The target was the ImmA/IrrE family metallo-endopeptidase from Corynebacterium.

Target sequence: MNLTHHDGGRKGYWHPASRTISTRRGLTIAEYKSTLTHEIAHAFHGDHYCHGHYKQRQERRADKWAANLLLSPRDVEEALIFNPYPAVAAYDLEVTQHLLETWLRTNHEKITTQPH

Starting nanobody, numbered sequentially along the chain: QVQLVESGGGLVQAGGSLRLSCAASGRTFSDYTYGWFRQAPGKEREFVAAIRRSGDRPYYADSVKGRFTISRDNAKNTVYLQMNSLKPEDTAVYYCAATSYDYGIMYDLLYDYWGQGTQVTVSS

Predicted structure:
């Protein structure tokens, strides 16, 4: 698997034929970690070029896989306790707000409702 | 297992006041944190105010701080949003919501129970 960088366009690309991940230059730490892990999800699942609902399924699977890899219930719980704003919590977790929301949509029951 | 019904919406001129009510029915009212959220046409839903089950200091979005007051009346199982000094930018559908979480209360994804909403329109 090859890793490279590019200017402009999307934050990340997965090129199945060459098995290459490309990330855009100038990303924040949160954007870079989230983008790179998302593209690694495509590599791990062997995703191909596709369109429509198949593309959407690949993207949802990649987001869920990356969210579960980068986030734990304990870390999310602590971030939300100290940072009531979602953007600040995501920044502290070093992920995009989109990825944090992906995690919460499917995993919020894993955090304690009334922690110490 | 909690049902929420908002009321008190309507048309009001800029600078005016309006009081929203959220009647809760079902299980124990005092076990929940209650929040108000709003959504204007073409915009994402945003946090307005919340009051925790513990009775701690209410929380407000920066855009409404000093103008809006959230309160709860446990005897009536009702949450209120007093809205003063209303601006055209406050025009939205206002939703009451309830959660068992006592943190992350500005985050709509943690709220499990939602009302149908009440329209507030502020004319200039």
């Amino acid at each position: 698997m090859n890793l490279t960088h590019h200017d402009g366009g999307r934050k990340g690309y997965w090129h199945p034929a060459s098995r290459t991940i490309s990330t855009r230059r100038g990303l924040t730490i949160a954007e870079y970690k989230s983008t790179l892990t998302h593209e690694i999800a495509h590599a791990f699942h062997g995703d191909h070029y596709c369109h429509g609902h198949y593309k959407q399924r690949q993207e949802r699977r990649a987001d869920k896989w990356a969210a579960n890899l980068l986030l734990s219930p304990r870390d999310v719980e602590e971030a939300l306790i100290f940072n009531p704003y979602p953007a600040v919590a995501a920044y502290d977790l070093e992920v995009t707000q989109h990825l944090l929301e992906t995690w919460l949509r499917t995993n919020h029951e894993k955090i304690t409702t009334q922690p110490h | 297992q909690v049902q929420l019904v908002e009321s008190g919406g309507g048309l009001v001129q800029a600078g005016g006041s309006l009081r929203l009510s959220c009647a809760a029915s079902g299980r124990t009212f005092s076990d929940y944190t209650y929040g108000w959220f709003r959504q204007a046409p073409g915009k994402e839903r945003e946090f307005v105010a919340a009051i925790r089950r513990s009775g701690d200091r209410p929380y407000y979005a920066d855009s409404v701080k000093g103008r809006f007051t959230i309160s709860r009346d446990n005897a009536k199982n009702t949450v209120y949003l007093q809205m003063n000094s209303l601006k055209p930018e406050d025009t939205a559908v206002y939703y009451c919501a309830a959660t068992s979480y006592d943190y992350g209360i500005m985050y709509d994804l943690l709220y499990d129970y939602w009302g149908q909403g009440t329209q507030v329109t502020v004319s200039s």

All structures and binding outcomes here were computed, and none was checked by experiment.

## Candidate 1: M106L

M106, in the binder's CDR3 loop, rested against target loop residues P84 and Y85. With M106L in place, the binder was predicted to bind about as before. Leucine touched the same pair, suggesting that either medium-sized hydrophobic side chain suited these two rings. The starting design was kept.

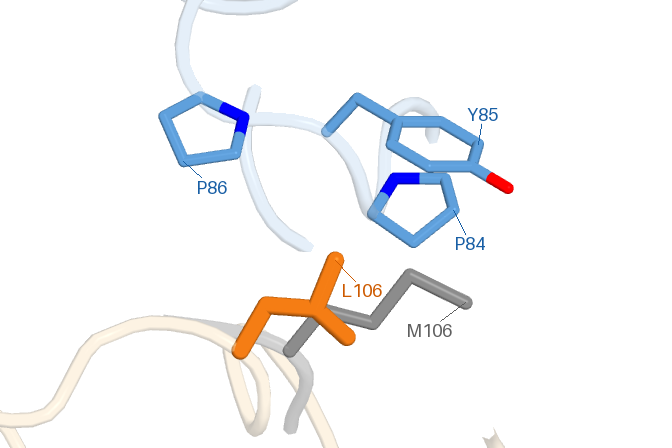
Binder substitution M106L beside target P84, Y85 and P86, with the old side chain gray, the new one orange and target residues blue. Here and below, any dashes link polar atoms that lie close in one sampled model; some don't hold up in repeat predictions, and the text doesn't count them.

## Candidate 2: M106K

M106K put a lysine where the binder's methionine met target P84 and Y85. The predicted effect was a large impairment. The candidate could not be placed reliably on the target, perhaps because burying a charge against this mostly nonpolar patch was costly.

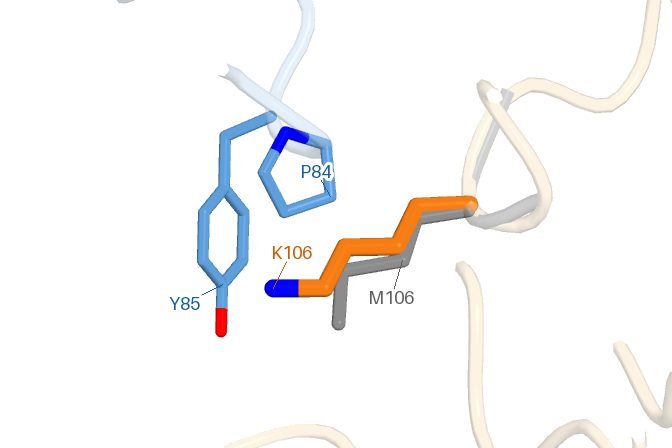
M106K laid onto the earlier design's pose, with target P84 and Y85.

## Candidate 3: Y101T

Y101T shortened a CDR3 tyrosine that hydrogen-bonded to the backbone of target H108 and lay against target H108, I111 and T113. Predicted affinity turned out lower, and no dependable pose emerged. Threonine also has a hydroxyl, but was probably too short to reach the same backbone.

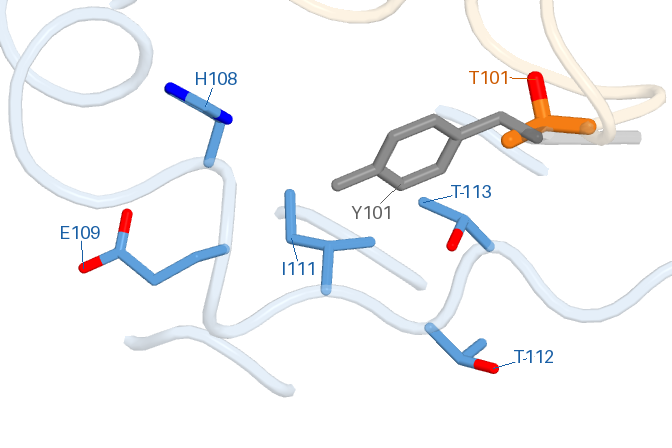
Y101T beside target H108, I111, T112 and T113.

## Candidate 4: Y101T and D102Y

Y101T, facing target H108, was paired with D102Y. Binder D102 had touched target Q114 and shared a backbone-to-backbone hydrogen bond with target T113. With both substitutions, the binder was predicted to bind more loosely. Its placement was uncertain, and a tyrosine one position along apparently did not make up for the one removed.

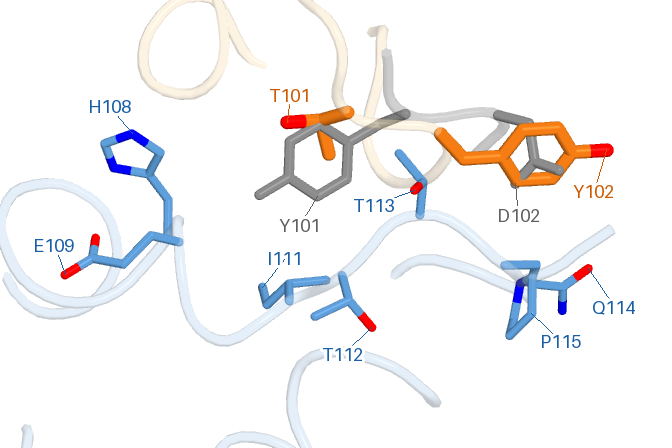
Y101T and D102Y near target H108, T113, Q114 and P115.

## Candidate 5: Y103H and Y107K

Y103H and Y107K replaced two CDR3 tyrosines. Binder Y103 sat among target E77, L80, I81, I111, T112, T113 and P115, hydrogen-bonding to the T112 backbone, while binder Y107 covered target L80, P86 and L104. The prediction was a severe impairment, with no trustworthy pose. A smaller ring and a new charge plausibly suited these largely hydrophobic surroundings poorly, though their effects could not be separated.

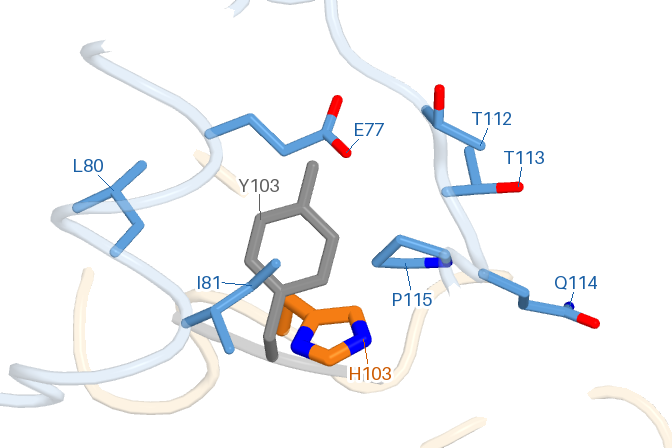
Y103H laid onto the earlier design's pose, among target E77, L80, I81 and T112.

## Candidate 6: L109R

L109R placed an arginine where the binder's CDR3 leucine leaned on target helix residue E101. Computed affinity came out much lower, and the binding mode was unresolved. A nearby glutamate did not guarantee a useful salt bridge; leucine may have been using the nonpolar stem of that side chain.

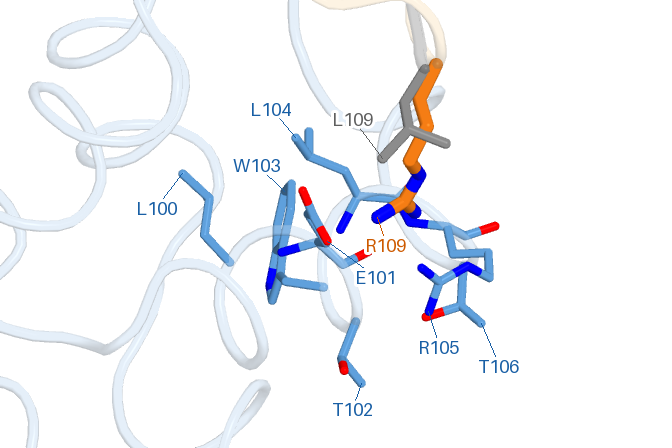
L109R laid onto the earlier design's pose, near target E101, L104 and R105.

## Candidate 7: R53Q and S100Q

R53Q changed a CDR2 arginine that touched and hydrogen-bonded to target Q114, and S100Q lengthened a CDR3 serine lying against target T113. Once both were made, the binder was predicted to bind more tightly, becoming the best design so far. Binder Q53 only grazed target Q114, while binder Q100 kept the contact with target T113. These contacts did not explain the gain, and neither substitution was tested alone.

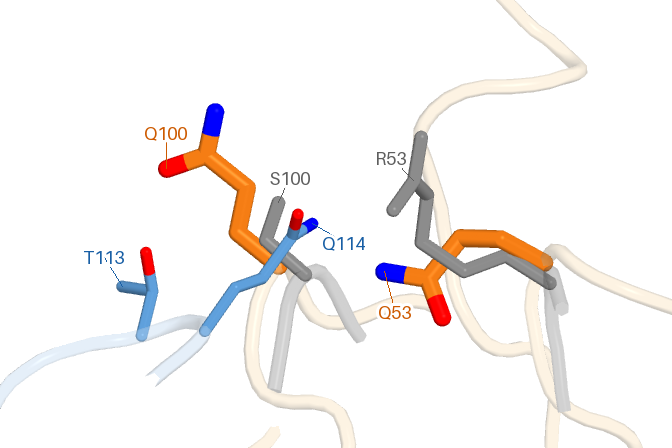
S100Q and R53Q with target T113 and Q114.

## Candidate 8: Y101R and M106L

Y101R and M106L were added to that design. Binder Y101 had bonded to the target H108 backbone and touched target H108 and I111 through T113; binder M106 had met target P84 and Y85. The prediction was an improvement, and both were carried into the best design so far.

Binder R101 hydrogen-bonded to the backbones of target H108 and T112 and touched T113, while binder L106 lay on target Y85 and P86. Binder D102 left target T113 and Q114 to touch P115 and bond to the H116 backbone. Binder L110 gained target I111, and binder Q100 drew back from target T113. Arginine's reach and multiple donors suit exposed backbone carbonyls, making it the likelier contributor, since M106L alone had been neutral in the starting design. Y101R was never isolated, however.

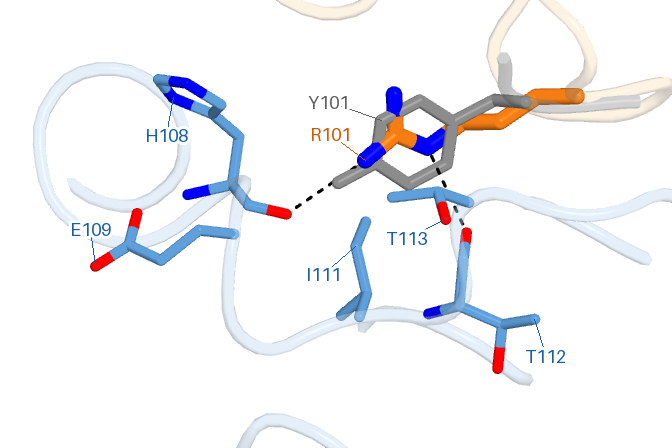
Y101R beside target H108, I111, T112 and T113.

## Candidate 9: D102L and L106F

D102L removed the binder aspartate that met target P115 and H116, and L106F enlarged the leucine on target Y85 and P86. Predicted affinity turned out far lower, without a credible pose. Either the lost polar group or crowding by the phenyl ring could have been responsible.

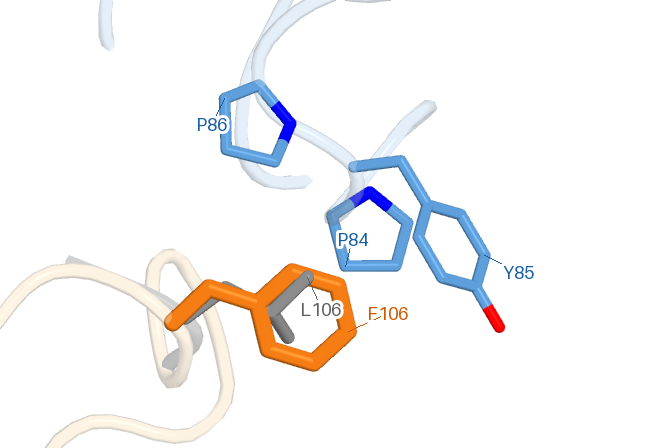
L106F against target P84, Y85 and P86.

## Candidate 10: D102G

D102G deleted the binder side chain that touched target P115 and bonded to the H116 backbone. With glycine there, the binder was predicted to hold the target more loosely. Binder G102 scarcely reached target P115, binder R101 lost its bond to target H108, and binder Y103 no longer pressed against target T112. The aspartate may have steadied neighboring CDR3 residues in a way that flexible glycine could not.

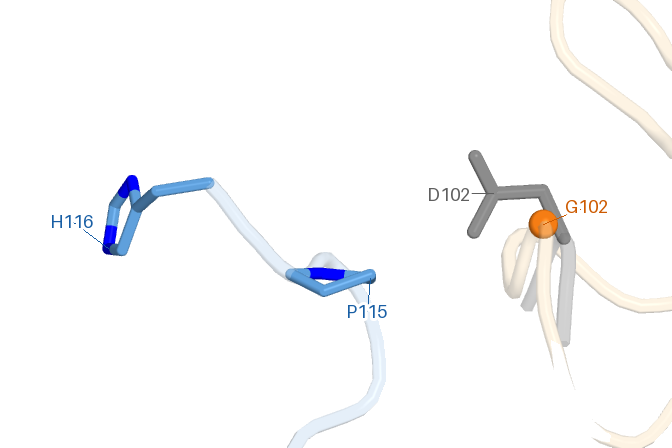
D102G with target P115 and H116.

## Candidate 11: Y59L and R101A

Y59L replaced a CDR2 tyrosine lying on target P84 and Y85, while R101A truncated the binder arginine bonded to the target H108 and T112 backbones. A large impairment was predicted, and no reliable complex emerged. Alanine's side chain cannot form those bonds, although losing the tyrosine may also have mattered.

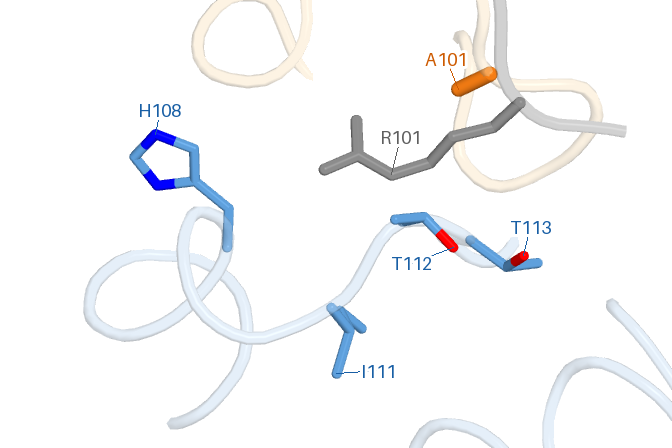
R101A near target H108, I111, T112 and T113.

## Candidate 12: Y59L and D102S

Y59L, facing target P84 and Y85, was combined with D102S, facing target P115 and H116. Modelled affinity came out much lower. Binder L59 only brushed target P84 and Y85, and binder S102 made marginal contact with target T113. Both smaller side chains seemed to fall short of their former partners, but their shares of the loss were unknown.

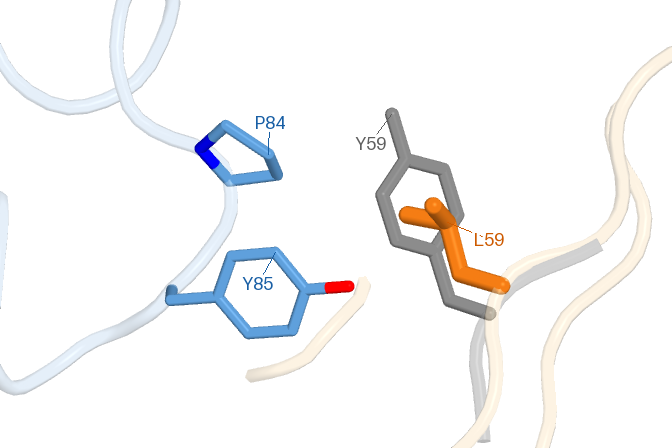
Y59L beside target P84 and Y85.

## Candidate 13: Y107L

Y107L exchanged the CDR3 tyrosine that touched target L80, P86, E101 and L104. With this substitution, the binder was predicted to bind more tightly, and it became the best design so far. Binder L107 retained target L80 and P86, binder L109 gained contact with target E101, and binder L110 lost target H108. A compact hydrophobic side chain may have fitted the patch while letting the nearby loop settle against the target helix.

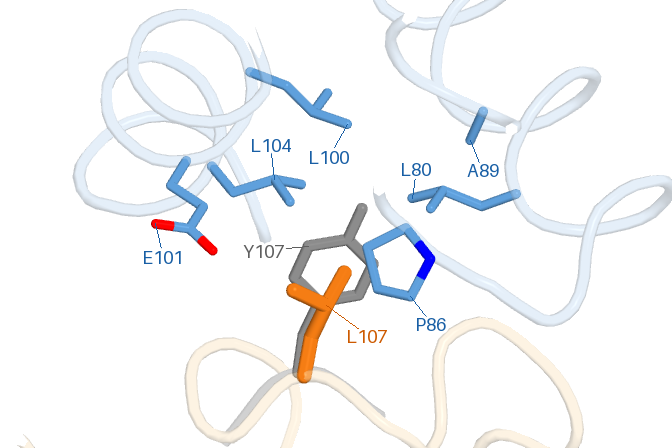
Y107L among target L80, P86, E101 and L104.

## Candidate 14: Y103N and L106M

Y103N removed the binder ring that lay among target E77, L80, I81, I111 and T112, and L106M restored methionine beside target Y85 and P86. The predicted result was a severe impairment, with no convincing pose. Because methionine and leucine had been interchangeable earlier, trading the broad tyrosine for a small polar asparagine was the likelier cause.

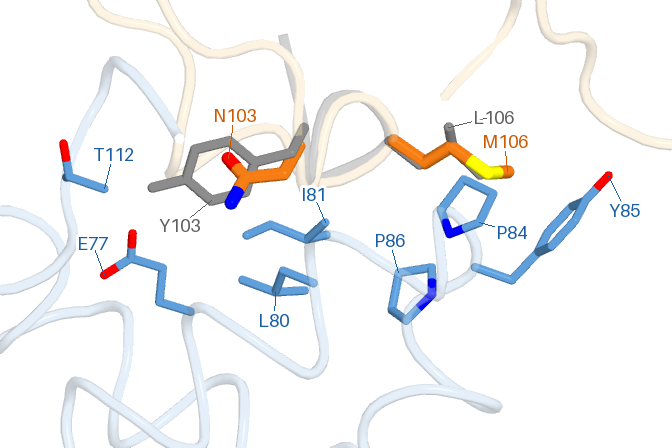
Y103N and L106M with target E77, L80, I81, Y85, P86 and T112.

## Candidate 15: L109N

L109N altered the binder leucine that now rested on target helix residues E101, L104 and R105. Predicted affinity turned out far lower, and the candidate's position was uncertain. Asparagine is close to leucine in size but polar, so this result, together with L109R, pointed to a need for nonpolar contact.

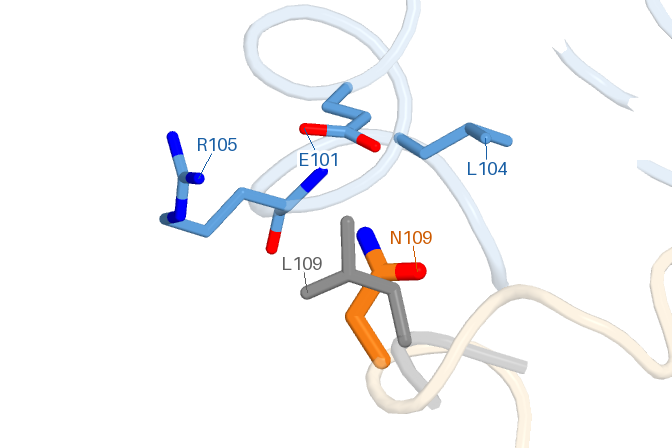
L109N laid onto the earlier design's pose, with target E101, L104 and R105.

## Candidate 16: R101K and D102Y

R101K swapped the binder arginine bonded to target H108 and T112, and D102Y replaced the aspartate touching target P115. With the pair in place, the binder was expected to bind much more loosely. No dependable pose was found. Lysine kept the charge but lacked arginine's fan of donors, which may have mattered, as may the neighboring tyrosine's bulk.

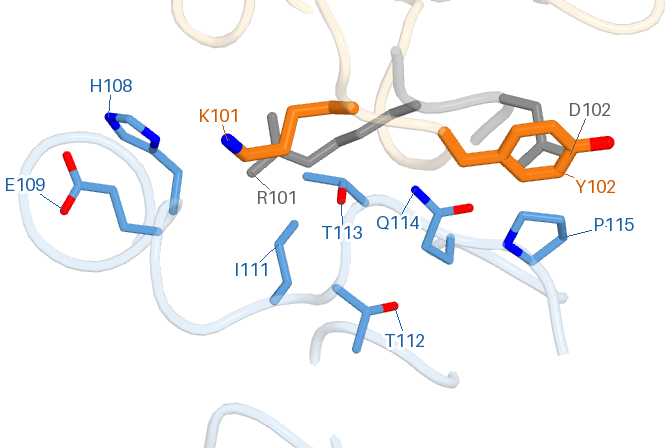
R101K and D102Y near target H108, T112, T113 and P115.

## Candidate 17: R101L

R101L changed only the binder arginine that bonded to the target H108 and T112 backbones and touched T113. The computed effect was a large impairment. Binder L101 touched target T112 but made neither bond. Binder Y103 gained a hydrogen bond to target E77 while losing its packing against I111 and T112. The arginine's backbone bonds probably helped keep this target loop aligned with CDR3.

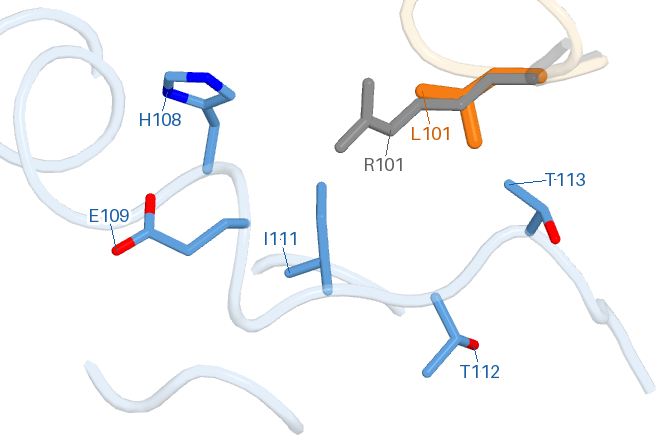
R101L beside target H108, I111, T112 and T113.

## Candidate 18: Q100H and L109Y

Q100H changed a binder glutamine that only skimmed target T113, Q114 and P115, while L109Y enlarged the leucine on target E101, L104 and R105. Predicted affinity came out much lower, with the pose unresolved. The tyrosine may have been too bulky against the helix, though a histidine effect could not be excluded.

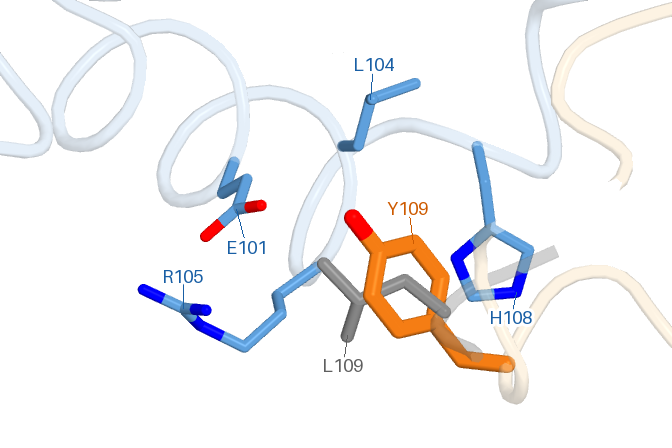
L109Y near target E101, L104, R105 and H108.

## Candidate 19: L107A and L109A

L107A and L109A trimmed two binder leucines, the first on target L80 and P86, the second on target E101, L104 and R105. Once both were shortened, the binder was predicted to bind far more loosely. It could not be placed with confidence, probably because methyl groups covered too little of this surface.

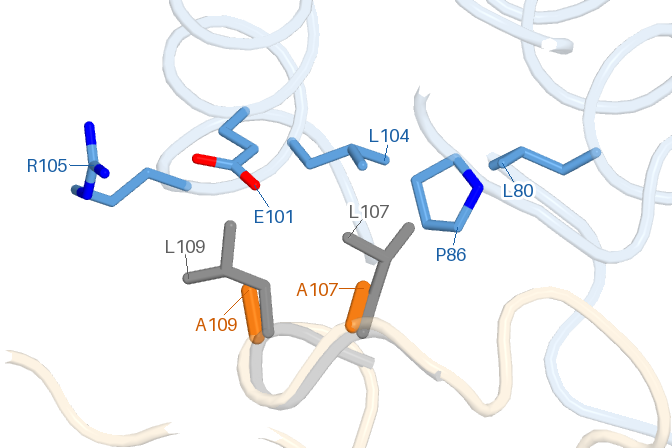
L109A and L107A laid onto the earlier design's pose, with target L80, P86, E101, L104 and R105.

## The best design overall

Candidate 13 was the best overall, carrying R53Q, S100Q, Y101R, M106L and Y107L. Its predicted binding was far better than the starting design's, and its interface was modelled with confidence.

Final sequence: QVQLVESGGGLVQAGGSLRLSCAASGRTFSDYTYGWFRQAPGKEREFVAAIRQSGDRPYYADSVKGRFTISRDNAKNTVYLQMNSLKPEDTAVYYCAATQRDYGILLDLLYDYWGQGTQVTVSS

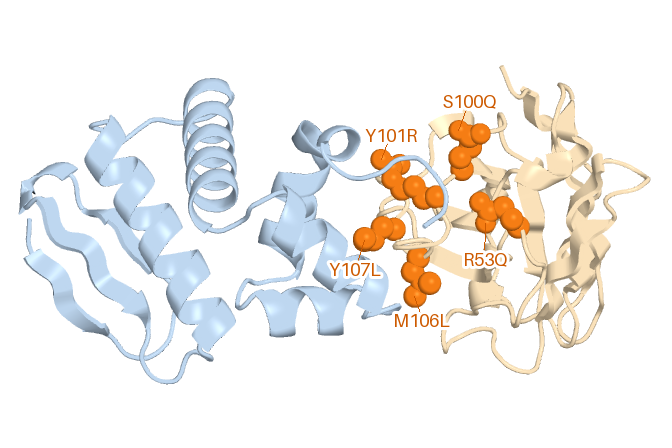
The whole final complex, with the target pale blue, the binder pale orange and side chains that differ from the start as orange spheres.

## What the predictions favored

The predictions favored an interface carried by CDR3, combining hydrophobic packing with hydrogen bonds to the target's backbone. Binder position 101 did best with a long hydrogen-bond donor, with arginine reaching target H108 and T112; short threonine and nonpolar leucine each weakened predicted binding. Binder Y103 bridged the target's E77 to I81 helix and its I111 and T112 loop residues. Smaller polar replacements fared poorly, though they were tested only in pairs. Aspartate was preferred to glycine at binder position 102, beside target P115, and no paired replacement helped.

Medium-sized hydrophobic side chains were favored at binder positions 106, 107 and 109: leucine or methionine at 106 against the target's P84 to P86 loop, leucine over tyrosine at 107 against target L80 and P86, and leucine at 109 against target E101, L104 and R105. Binder Y59, on target P84, also appeared worth keeping, again on paired evidence.

The clearest things to avoid were lysine at binder position 106, charged or polar side chains at 109 despite the charged target residues nearby, shrinking 107 and 109 together, and giving up the backbone hydrogen bonds from position 101.